# Mutating a nanobody against a Flavobacterium DUF2490 protein

The target is a DUF2490 domain-containing protein from Flavobacterium.

Target sequence: MHFKYKIIFGLTFMLSTVFAQKTIHGQAVWVAYTGQYKLTEKFGAHLEVQWRGDANFEQNRQNLFRIGGMYYLNNQTTLSAGYGLIKTYKSSLNEFFTENRAWEQIQYNHNWNENKNTMTHRFRLEQRFVDNIVLNSDDIVIIEATNYQNRLRYLNRNLLHLFNFNDDRNKAYAILQDELFFNLGDNKVNANFFDQNRFFLGFGINYENTIRLEIGYLNHLVTPRTGNDIMNHNVSMSITHNLNYTNKK

Starting nanobody, numbered sequentially along the chain: QVQLVESGGGLVQAGGSLRLSCTASGRTDSITIMAWFRQAPGKERDRVSAILWKDGSTWYHDSVKGRFTISRDNAKNTVYLQMNSLKPEDTAVYYCAALKRPRLGVPLPYDYWGQGTQVTVSS

Folding the sequences together gives this model.
């Protein structure tokens, strides 16, 4: 049991460090809210809002809004699909550009260590429609083109139990998480096959299986089409709100 | 608040050269575009050249392409206009201007202007 998880962690960490070559370093703060609302035995809804900015909270760099439907295939496997709206800051023009995104995912969870620990595998496919903004001859920002990118993501996430509190209603845990991003097909947004890596190490609490609060260090490596690779050293904070409308109150 | 100060104007013979300078001071971290405008007597003010503050991309009016060059010295917060092969038609007051934030789909007036410097090209 321990040996195979050490191998997975080691491989994930090694992949992150290999992709850090020729790198400009930065810092950011990420704040996220995720709502997952179980509406029936088989169906739920997903809501997600994120703010990503400078470490001093002065510059908004990216905002994400995501909605979707969830289908609970079984107790371990959830299918989801939906829409995302992303606004990203282009510093050279001091203006935001828009991405419209369709997304589909499968998530598989399993428990280990006497059901104290959870491992999550998530595969997400994204169809991204990304506006390319430029400055025209009249000093007006215009959309020169909308570029398509098909992207695959894989997330491995481990919740490692630390202790219970508040009469065992609440749990504290450590988080070890990695996500890899791969561009598929002949994409005009980023021709590189490897798009980015996100390595996260942190802690969280699960309050009565309803609210999870998480905070940690996010190492965010981006390999843009042109220019140097970028590695941001981030603080990432999140609230996850799990509501079950099928339970007796 | 940003202040712009131009220098380098004057009288020159046709075919000659001048170099204009514009130094920005104050809260210059918010500037996105620096530009040179000119206004001849009885004419409207026209944009001559522009440069993006962060990436150095440039734009030139067709009437000055190949003759004028805009450049930036980031360390000095200064923009230059090198004017070569000057013609009498280039005679005007030249203004330095700065735009903080261009917008998607909306033309905006420049936020800051210098006092102007006279350039006179004699035949």
């Amino acid at each position: 049991m321990h040996f195979k998880y050490k191998i997975i962690f080691g491989l994930t960490f090694m992949l992150s460090t290999v992709f850090a070559q020729k790198t400009i370093h930065g810092q950011a703060v990420w704040v996220a809210y995720t709502g997952q609302y179980k509406l029936t035995e088989k169906f739920g809804a997903h809501l997600e809002v994120q703010w990503r900015g400078d470490a001093n909270f002065e510059q908004n760099r990216q905002n994400l809004f995501r909605i979707g439907g969830m289908y609970y295939l079984n107790n371990q496997t959830t299918l989801s699909a939906g829409y995302g709206l992303i606004k990203t800051y282009k510093s050279s023009l001091n203006e935001f550009f828009t991405e419209n995104r369709a997304w589909e995912q499968i998530q598989y969870n399993h428990n280990w260590n006497e059901n104290k620990n959870t491992m999550t595998h998530r595969f997400r496919l994204e169809q991204r429609f990304v506006d390319n903004i430029v400055l025209n001859s009249d000093d007006i920002v215009i959309i020169e083109a909308t570029n398509y990118q098909n992207r695959l993501r894989y997330l491995n996430r481990n919740l490692l139990h630390l202790f219970n509190f508040n009469d065992d209603r609440n749990k504290a845990y450590a988080i070890l998480q990695d996500e890899l991003f791969f561009n598929l097909g002949d994409n005009k947004v980023n021709a590189n096959f490897f798009d980015q890596n996100r390595f996260f190490l942190g802690f969280g609490i699960n309050y009565e299986n309803t609210i999870r609060l998480e905070i940690g260090y996010l190492n965010h490596l981006v390999t843009p089409r042109t220019g140097n690779d970028i590695m941001n050293h981030n603080v990432s904070m999140s609230i996850t709100h799990n509501l079950n409308y099928t339970n007796k109150k | 608040q940003v202040q712009l100060v131009e220098s380098g104007g004057g009288l020159v013979q046709a075919g000659g050269s001048l170099r204009l300078s514009c130094t920005a001071s104050g809260r210059t971290d918010s500037i996105t575009i620096m530009a040179w405008f000119r206004q001849a007597p009885g004419k409207e003010r026209d944009r001559v050249s522009a440069i993006l503050w962060k990436d150095g991309s440039t734009w030139y009016h067709d009437s000055v392409k190949g003759r004028f060059t805009i450049s930036r010295d980031n360390a000095k917060n200064t923009v230059y206009l090198q004017m070569n092969s000057l013609k009498p038609e280039d005679t005007a007051v030249y203004y330095c201007a700065a735009l903080k934030r261009p917008r998607l789909g909306v033309p905006l007036p420049y936020d800051y202007w210098g006092q102007g410097t006279q350039v006179t090209v004699s035949s």

Every structure and every effect on binding described here comes from computation, not from an experiment.

## Step 1: p.Arg101Gly

Arg101, in the nanobody's CDR3, lies against the target's Asn94 and hydrogen-bonds to its backbone. What happens when glycine takes its place?

Prediction: The mutant is expected to be a much weaker binder than the starting design, which remains the incumbent, or best design so far. No reliable bound structure emerges. Glycine removes the side chain and loosens the backbone, and either change could unsettle the loop.

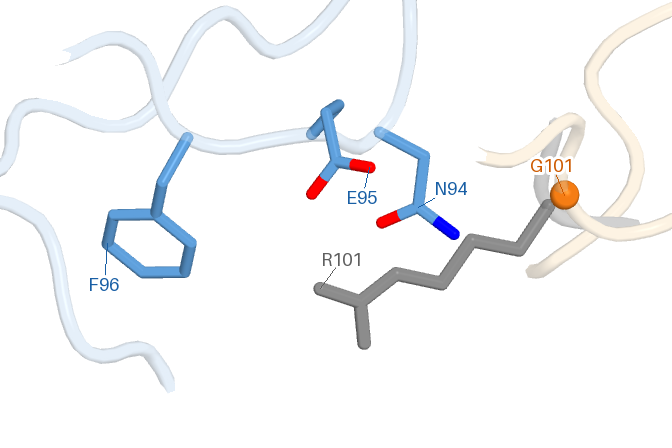
Close-up of p.Arg101Gly with the target's Asn94, Glu95 and Phe96, showing the old side chain in gray, the new one in orange and target residues in blue. The close-ups each come from a single predicted structure, whose polar contacts are dashed; the text follows the consensus of the predictions, so the two can differ.

## Step 2: p.Pro107Gln

Pro107 in CDR3 rests on the target's Ile140. How does a flexible, polar glutamine compare?

Prediction: The predicted effect is positive, and this mutant becomes the incumbent. Gln107 keeps the Ile140 contact and hydrogen-bonds to the backbone of the target's Asp138, although the nanobody's Leu52 loses touch with the target's Leu135. The gain plausibly comes from the amide, which can donate a hydrogen bond where proline cannot.

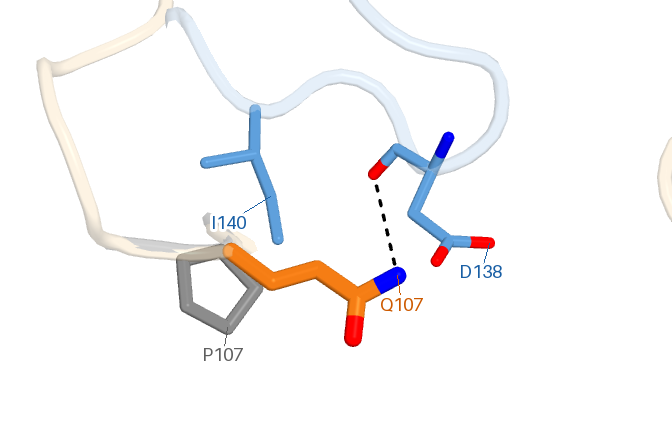
Close-up of p.Pro107Gln with the target's Asp138 and Ile140.

## Step 3: p.Lys100Ser

Lys100 in CDR3 uses its backbone to hydrogen-bond to the target's Asn94. Does shortening it to serine matter?

Prediction: Expected binding is about the same, and the incumbent stays. Ser100 makes the same bond, though neighboring Arg101 loses its own to the Asn94 backbone. A main-chain contact probably asks little of the side chain.

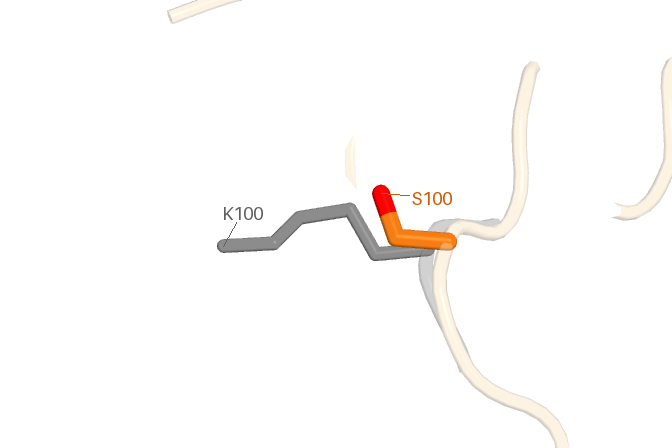
Close-up of p.Lys100Ser, with no target residue near enough to be drawn.

## Step 4: p.Ile33His

Ile33 in CDR1 touches both the hydrophobic Leu135 and the acidic Asp139 of the target. How does histidine fare between them?

Prediction: This design is expected to be a weaker binder and is set aside. His33 keeps both contacts and adds a hydrogen bond to Asp139, so the contacts alone do not explain the loss. Perhaps burying a polar ring beside Leu135 costs more than the bond repays.

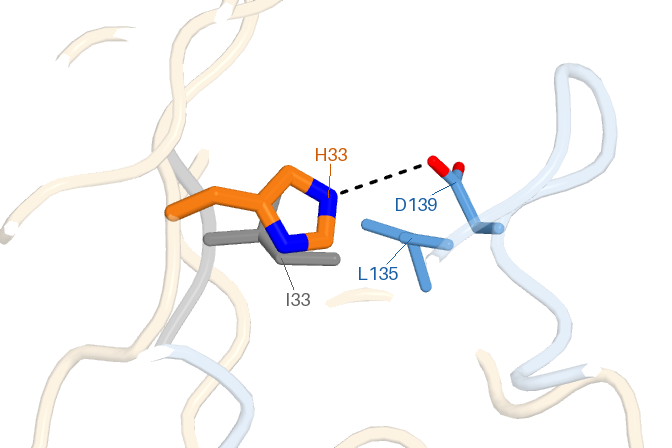
Close-up of p.Ile33His with the target's Leu135 and Asp139.

## Step 5: p.Gly105Ile

Gly105 in CDR3 forms a backbone-to-backbone hydrogen bond with Val141, in a strand of the target. What follows from giving it an isoleucine side chain?

Prediction: The predicted effect is strongly negative, and the incumbent is unchanged. The complex cannot be modelled with confidence. A bulky, β-branched residue may crowd the strand or forbid a backbone shape that glycine allows.

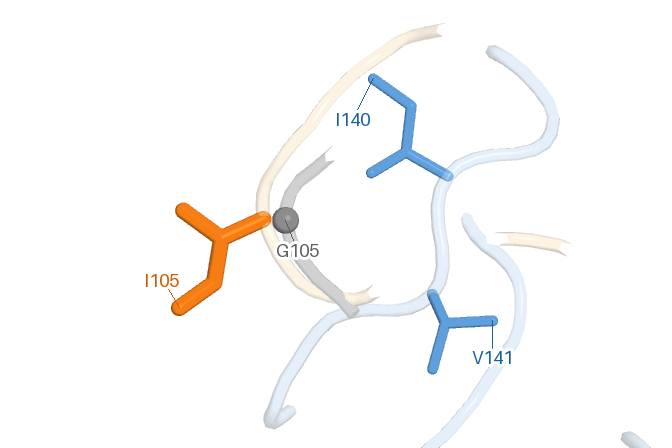
Close-up of p.Gly105Ile with the target's Ile140 and Val141.

## Step 6: p.Gln107Arg

The incumbent's Gln107 lies on the target's Ile140 and bonds to the Asp138 backbone. What does a positively charged arginine do here?

Prediction: Little change in binding is predicted, so glutamine is retained. Arg107 still covers Ile140, but it loses the hydrogen bond and forms no salt bridge with Asp138. The nanobody's Arg101 also gives up its bond to the target's Asn94 and a salt bridge it makes with Glu95 in the incumbent. Since arginine does as well without the Asp138 bond, the gain in step 2 may owe as much to a long, flexible residue replacing proline.

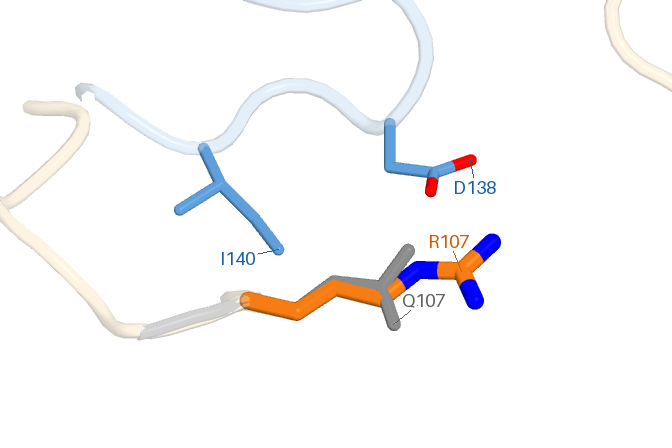
Close-up of p.Gln107Arg with the target's Asp138 and Ile140.

## Step 7: p.Leu104Ser

Leu104 in CDR3 sits against the target's Val141 and Ile142, while its backbone hydrogen-bonds to Glu95. What is the effect of a small, polar serine?

Prediction: A much weaker binder is expected, and the mutation is dropped. The model gives no dependable placement on the target. Serine could in principle keep the backbone bond, so the likelier cause is the loss of hydrophobic bulk.

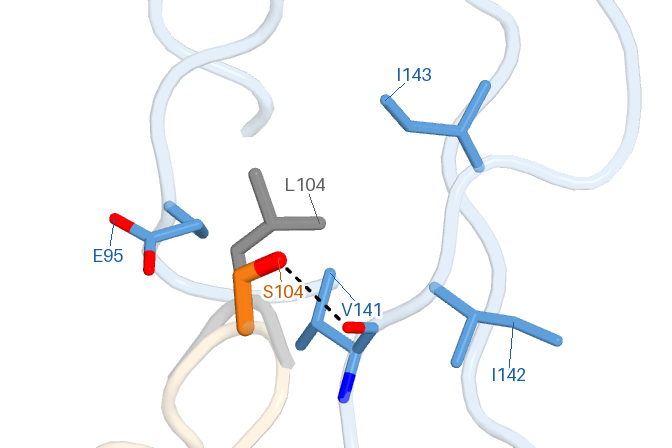
Close-up of p.Leu104Ser with the target's Glu95, Val141, Ile142 and Ile143.

## Step 8: p.Pro102Phe

Pro102 in CDR3 nestles against the target's Leu135 and Val141. How does phenylalanine suit these nonpolar neighbors?

Prediction: The predicted effect is large and negative, leaving the incumbent in place. No trustworthy complex is obtained. The aromatic ring may be too big for the space, or the loop may depend on proline's rigidity.

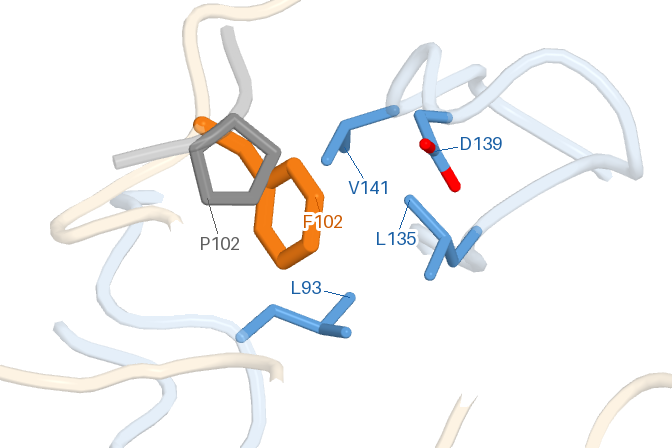
Close-up of p.Pro102Phe with the target's Leu93, Leu135, Asp139 and Val141.

## Step 9: p.Pro102Val

The same Pro102, in contact with the target's Leu135 and Val141, now becomes valine. How does this side chain compare?

Prediction: The mutant is expected to bind about as well as the incumbent, which keeps proline. Val102 holds both contacts and also reaches the target's Leu93. The nanobody's Leu99 and Leu104 pick up the target's Asp139 and Ile143 respectively, while Arg101 loses its hydrogen bond and salt bridge. Proline's ring therefore seems dispensable, making size the better explanation for step 8.

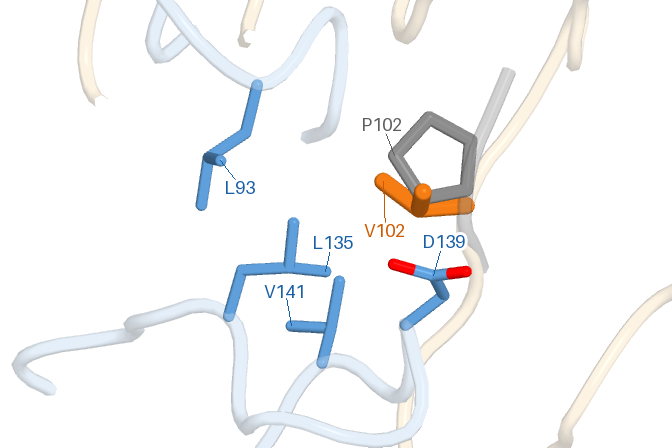
Close-up of p.Pro102Val with the target's Leu93, Leu135, Asp139 and Val141.

## Step 10: p.Tyr110Arg

Tyr110 in CDR3 both leans on the target's Asp139 and hydrogen-bonds to it. What happens when arginine faces this acidic residue?

Prediction: The result is expected to be a far weaker binder, so tyrosine stays. Arg110 does touch Asp139 and form a salt bridge with it. Arg101 loses its polar contacts, but that also happens in steps 6 and 9 at little apparent cost. Possibly a flexible, charged chain cannot replace the support of an aromatic ring, especially as the nanobody's Arg47 already pairs with Asp139.

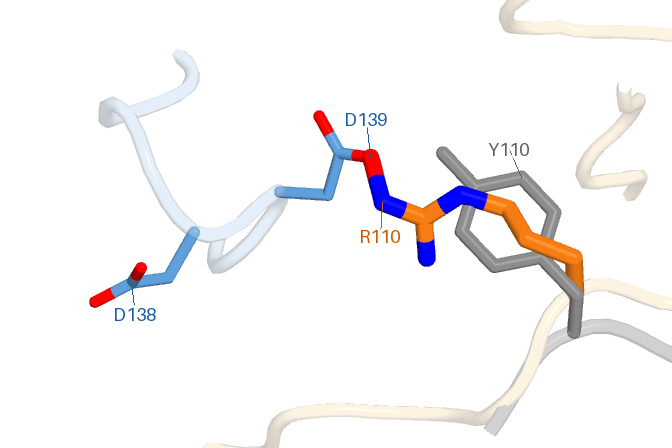
Close-up of p.Tyr110Arg with the target's Asp138 and Asp139.

## Step 11: p.Tyr110Trp

Tyr110, with its ring and hydroxyl at the target's Asp139, is next exchanged for tryptophan. What does a larger aromatic do?

Prediction: The predicted effect is negative, though less so than with arginine, and the incumbent stands. Trp110 touches Asp139 without hydrogen-bonding to it, and the nanobody's Ile33 loses contact with that residue. The larger ring probably lacks a well-placed donor and may disturb the local fit.

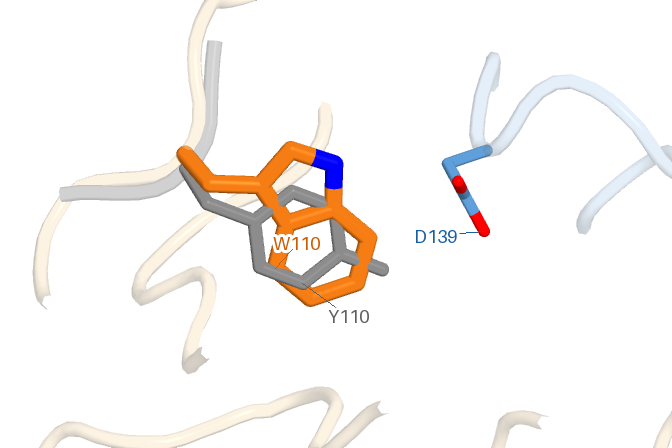
Close-up of p.Tyr110Trp with the target's Asp139.

## Step 12: p.Thr32Gly

Thr32 in CDR1 contacts Leu93, in a helical stretch of the target. How much changes when it becomes glycine?

Prediction: This mutant is expected to be a much weaker binder and is not kept. Gly32 makes no lasting contact with the target, and the nanobody's Ile33 slips off the target's Asp139. A new hydrogen bond from CDR2's Asp55 to the target's Ser92 does not compensate. Threonine likely both covers Leu93 and steadies CDR1.

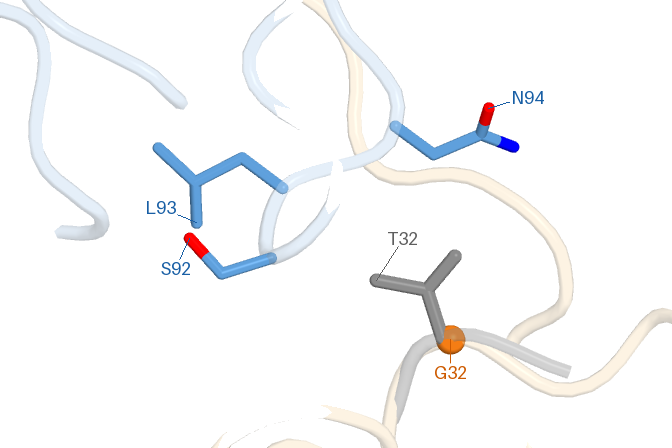
Close-up of p.Thr32Gly with the target's Ser92, Leu93 and Asn94.

## Step 13: p.Tyr110His

Tyr110 provides both close packing and a hydrogen bond at the target's Asp139. How does the smaller ring of histidine perform?

Prediction: A weaker binder is expected, and the incumbent again keeps tyrosine. His110 retains a hydrogen bond but no longer lies against Asp139, while the nanobody's Leu52 regains the target's Leu135. Taken together, the three substitutions suggest that this position needs both a snugly fitting ring and a hydrogen bond.

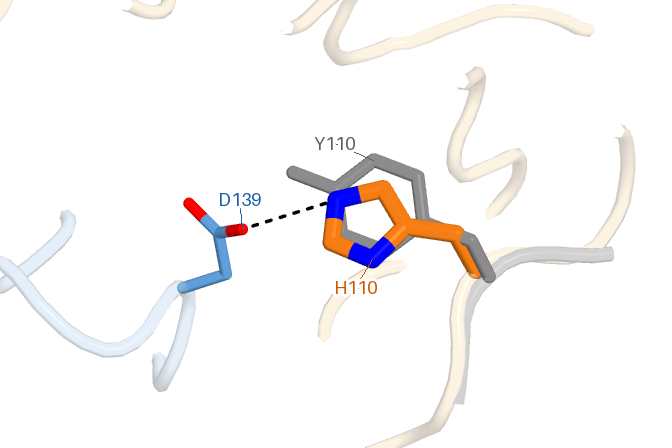
Close-up of p.Tyr110His with the target's Asp139.

## Step 14: p.Leu104Tyr

Leu104 meets the target's Val141 and Ile142 with its side chain and Glu95 with its backbone. What changes with tyrosine?

Prediction: The predicted effect is positive, and the mutant, which also carries Gln107, becomes the incumbent. Tyr104 lies against the target's Glu95, Ile133 and Val141 and hydrogen-bonds to the Phe96 backbone, giving up the Ile142 contact and the bond to Glu95. The nanobody's Leu52 returns to the target's Leu135 and Gln107 settles against Asp138, while Gly105 loses its bond to Val141.

The ring probably supplies the bulk that serine lacks, with a hydroxyl to anchor it. The Gly105 bond appears expendable, which points to crowding or backbone shape as the problem in step 5.

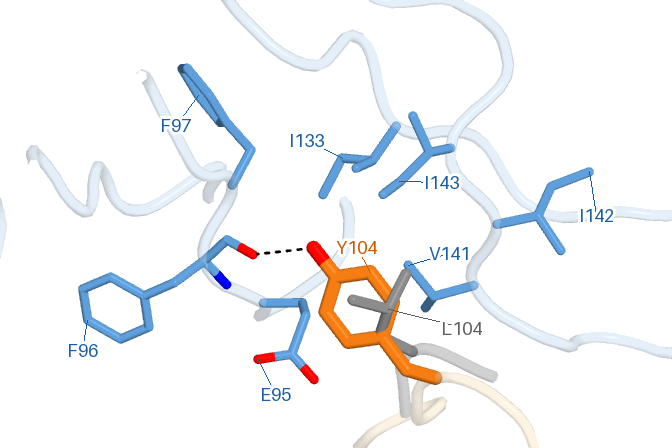
Close-up of p.Leu104Tyr with target residues including Glu95, Phe96, Ile133 and Val141.

## Step 15: p.Ser30Thr

Ser30 in CDR1 only grazes the target's Asn94. Does threonine's extra methyl group make a difference?

Prediction: The predicted effect is neutral, and the mutation is not carried forward. Thr30 remains just as peripheral, although nearby Thr32 gains contact with Asn94. This position seems too far out for so small a change to count.

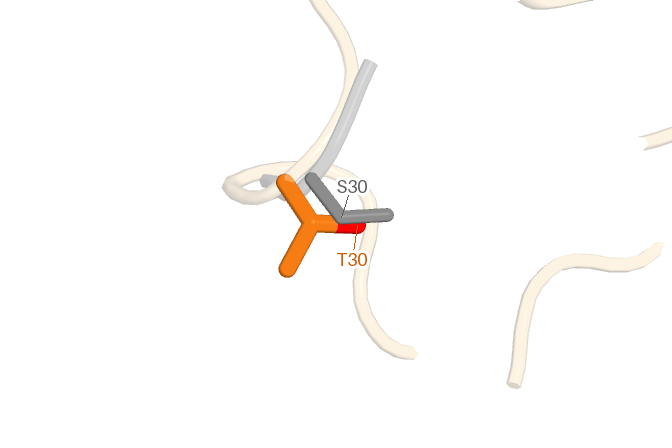
Close-up of p.Ser30Thr, with no target residue near enough to be drawn.

## Step 16: p.Arg101Lys

The incumbent's Arg101 lies along the target's Asn94, hydrogen-bonds to its backbone and forms a salt bridge with Glu95. How does lysine compare?

Prediction: Binding is expected to be essentially unchanged, and arginine stays. Lys101 preserves both polar interactions but loses the packing against Asn94. Set beside step 1, this suggests that a long, basic side chain serves here, with no special need for arginine's guanidinium group.

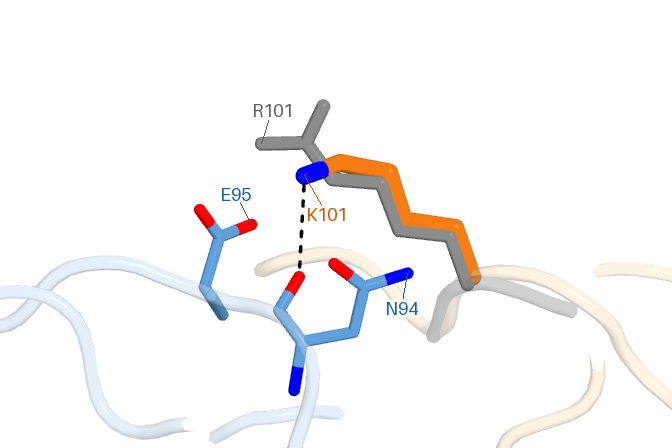
Close-up of p.Arg101Lys with the target's Asn94 and Glu95.

## The resulting design

The best design overall combines p.Pro107Gln and p.Leu104Tyr. It is expected to be a much stronger binder than the starting nanobody, though its modelled interface is only moderately certain.

Final sequence: QVQLVESGGGLVQAGGSLRLSCTASGRTDSITIMAWFRQAPGKERDRVSAILWKDGSTWYHDSVKGRFTISRDNAKNTVYLQMNSLKPEDTAVYYCAALKRPRYGVQLPYDYWGQGTQVTVSS

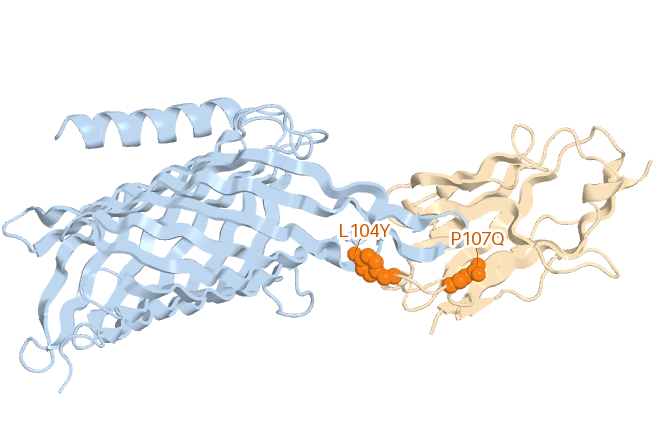
The whole final complex, with the target in pale blue, the nanobody in pale orange and the side chains that differ from the start as orange spheres.

## What this target wants from a binder

The predictions favor a CDR3 that engages the target's strands around Asn94 to Phe96 and Ile133 to Val141. They prefer a large ring with a hydrogen-bonding tip at nanobody position 104, a compact nonpolar residue at 102, and tyrosine at 110 against the target's Asp139. Arginine or lysine suits 101, and glutamine or arginine suits 107. Gly105, Thr32 and Ile33 are best retained, although only one alternative is tested for each. Positions 30 and 100 tolerate the substitutions tried, while the contacts of framework Arg47 and of CDR2 go untested.

The predictions disfavor stripping side chains from 32, 101 or 104, and putting large ones at 102 or 105. They also caution against trading a good fit for a new polar contact: His33 and Arg110 each form one with the target's Asp139, yet both give weaker predicted binders.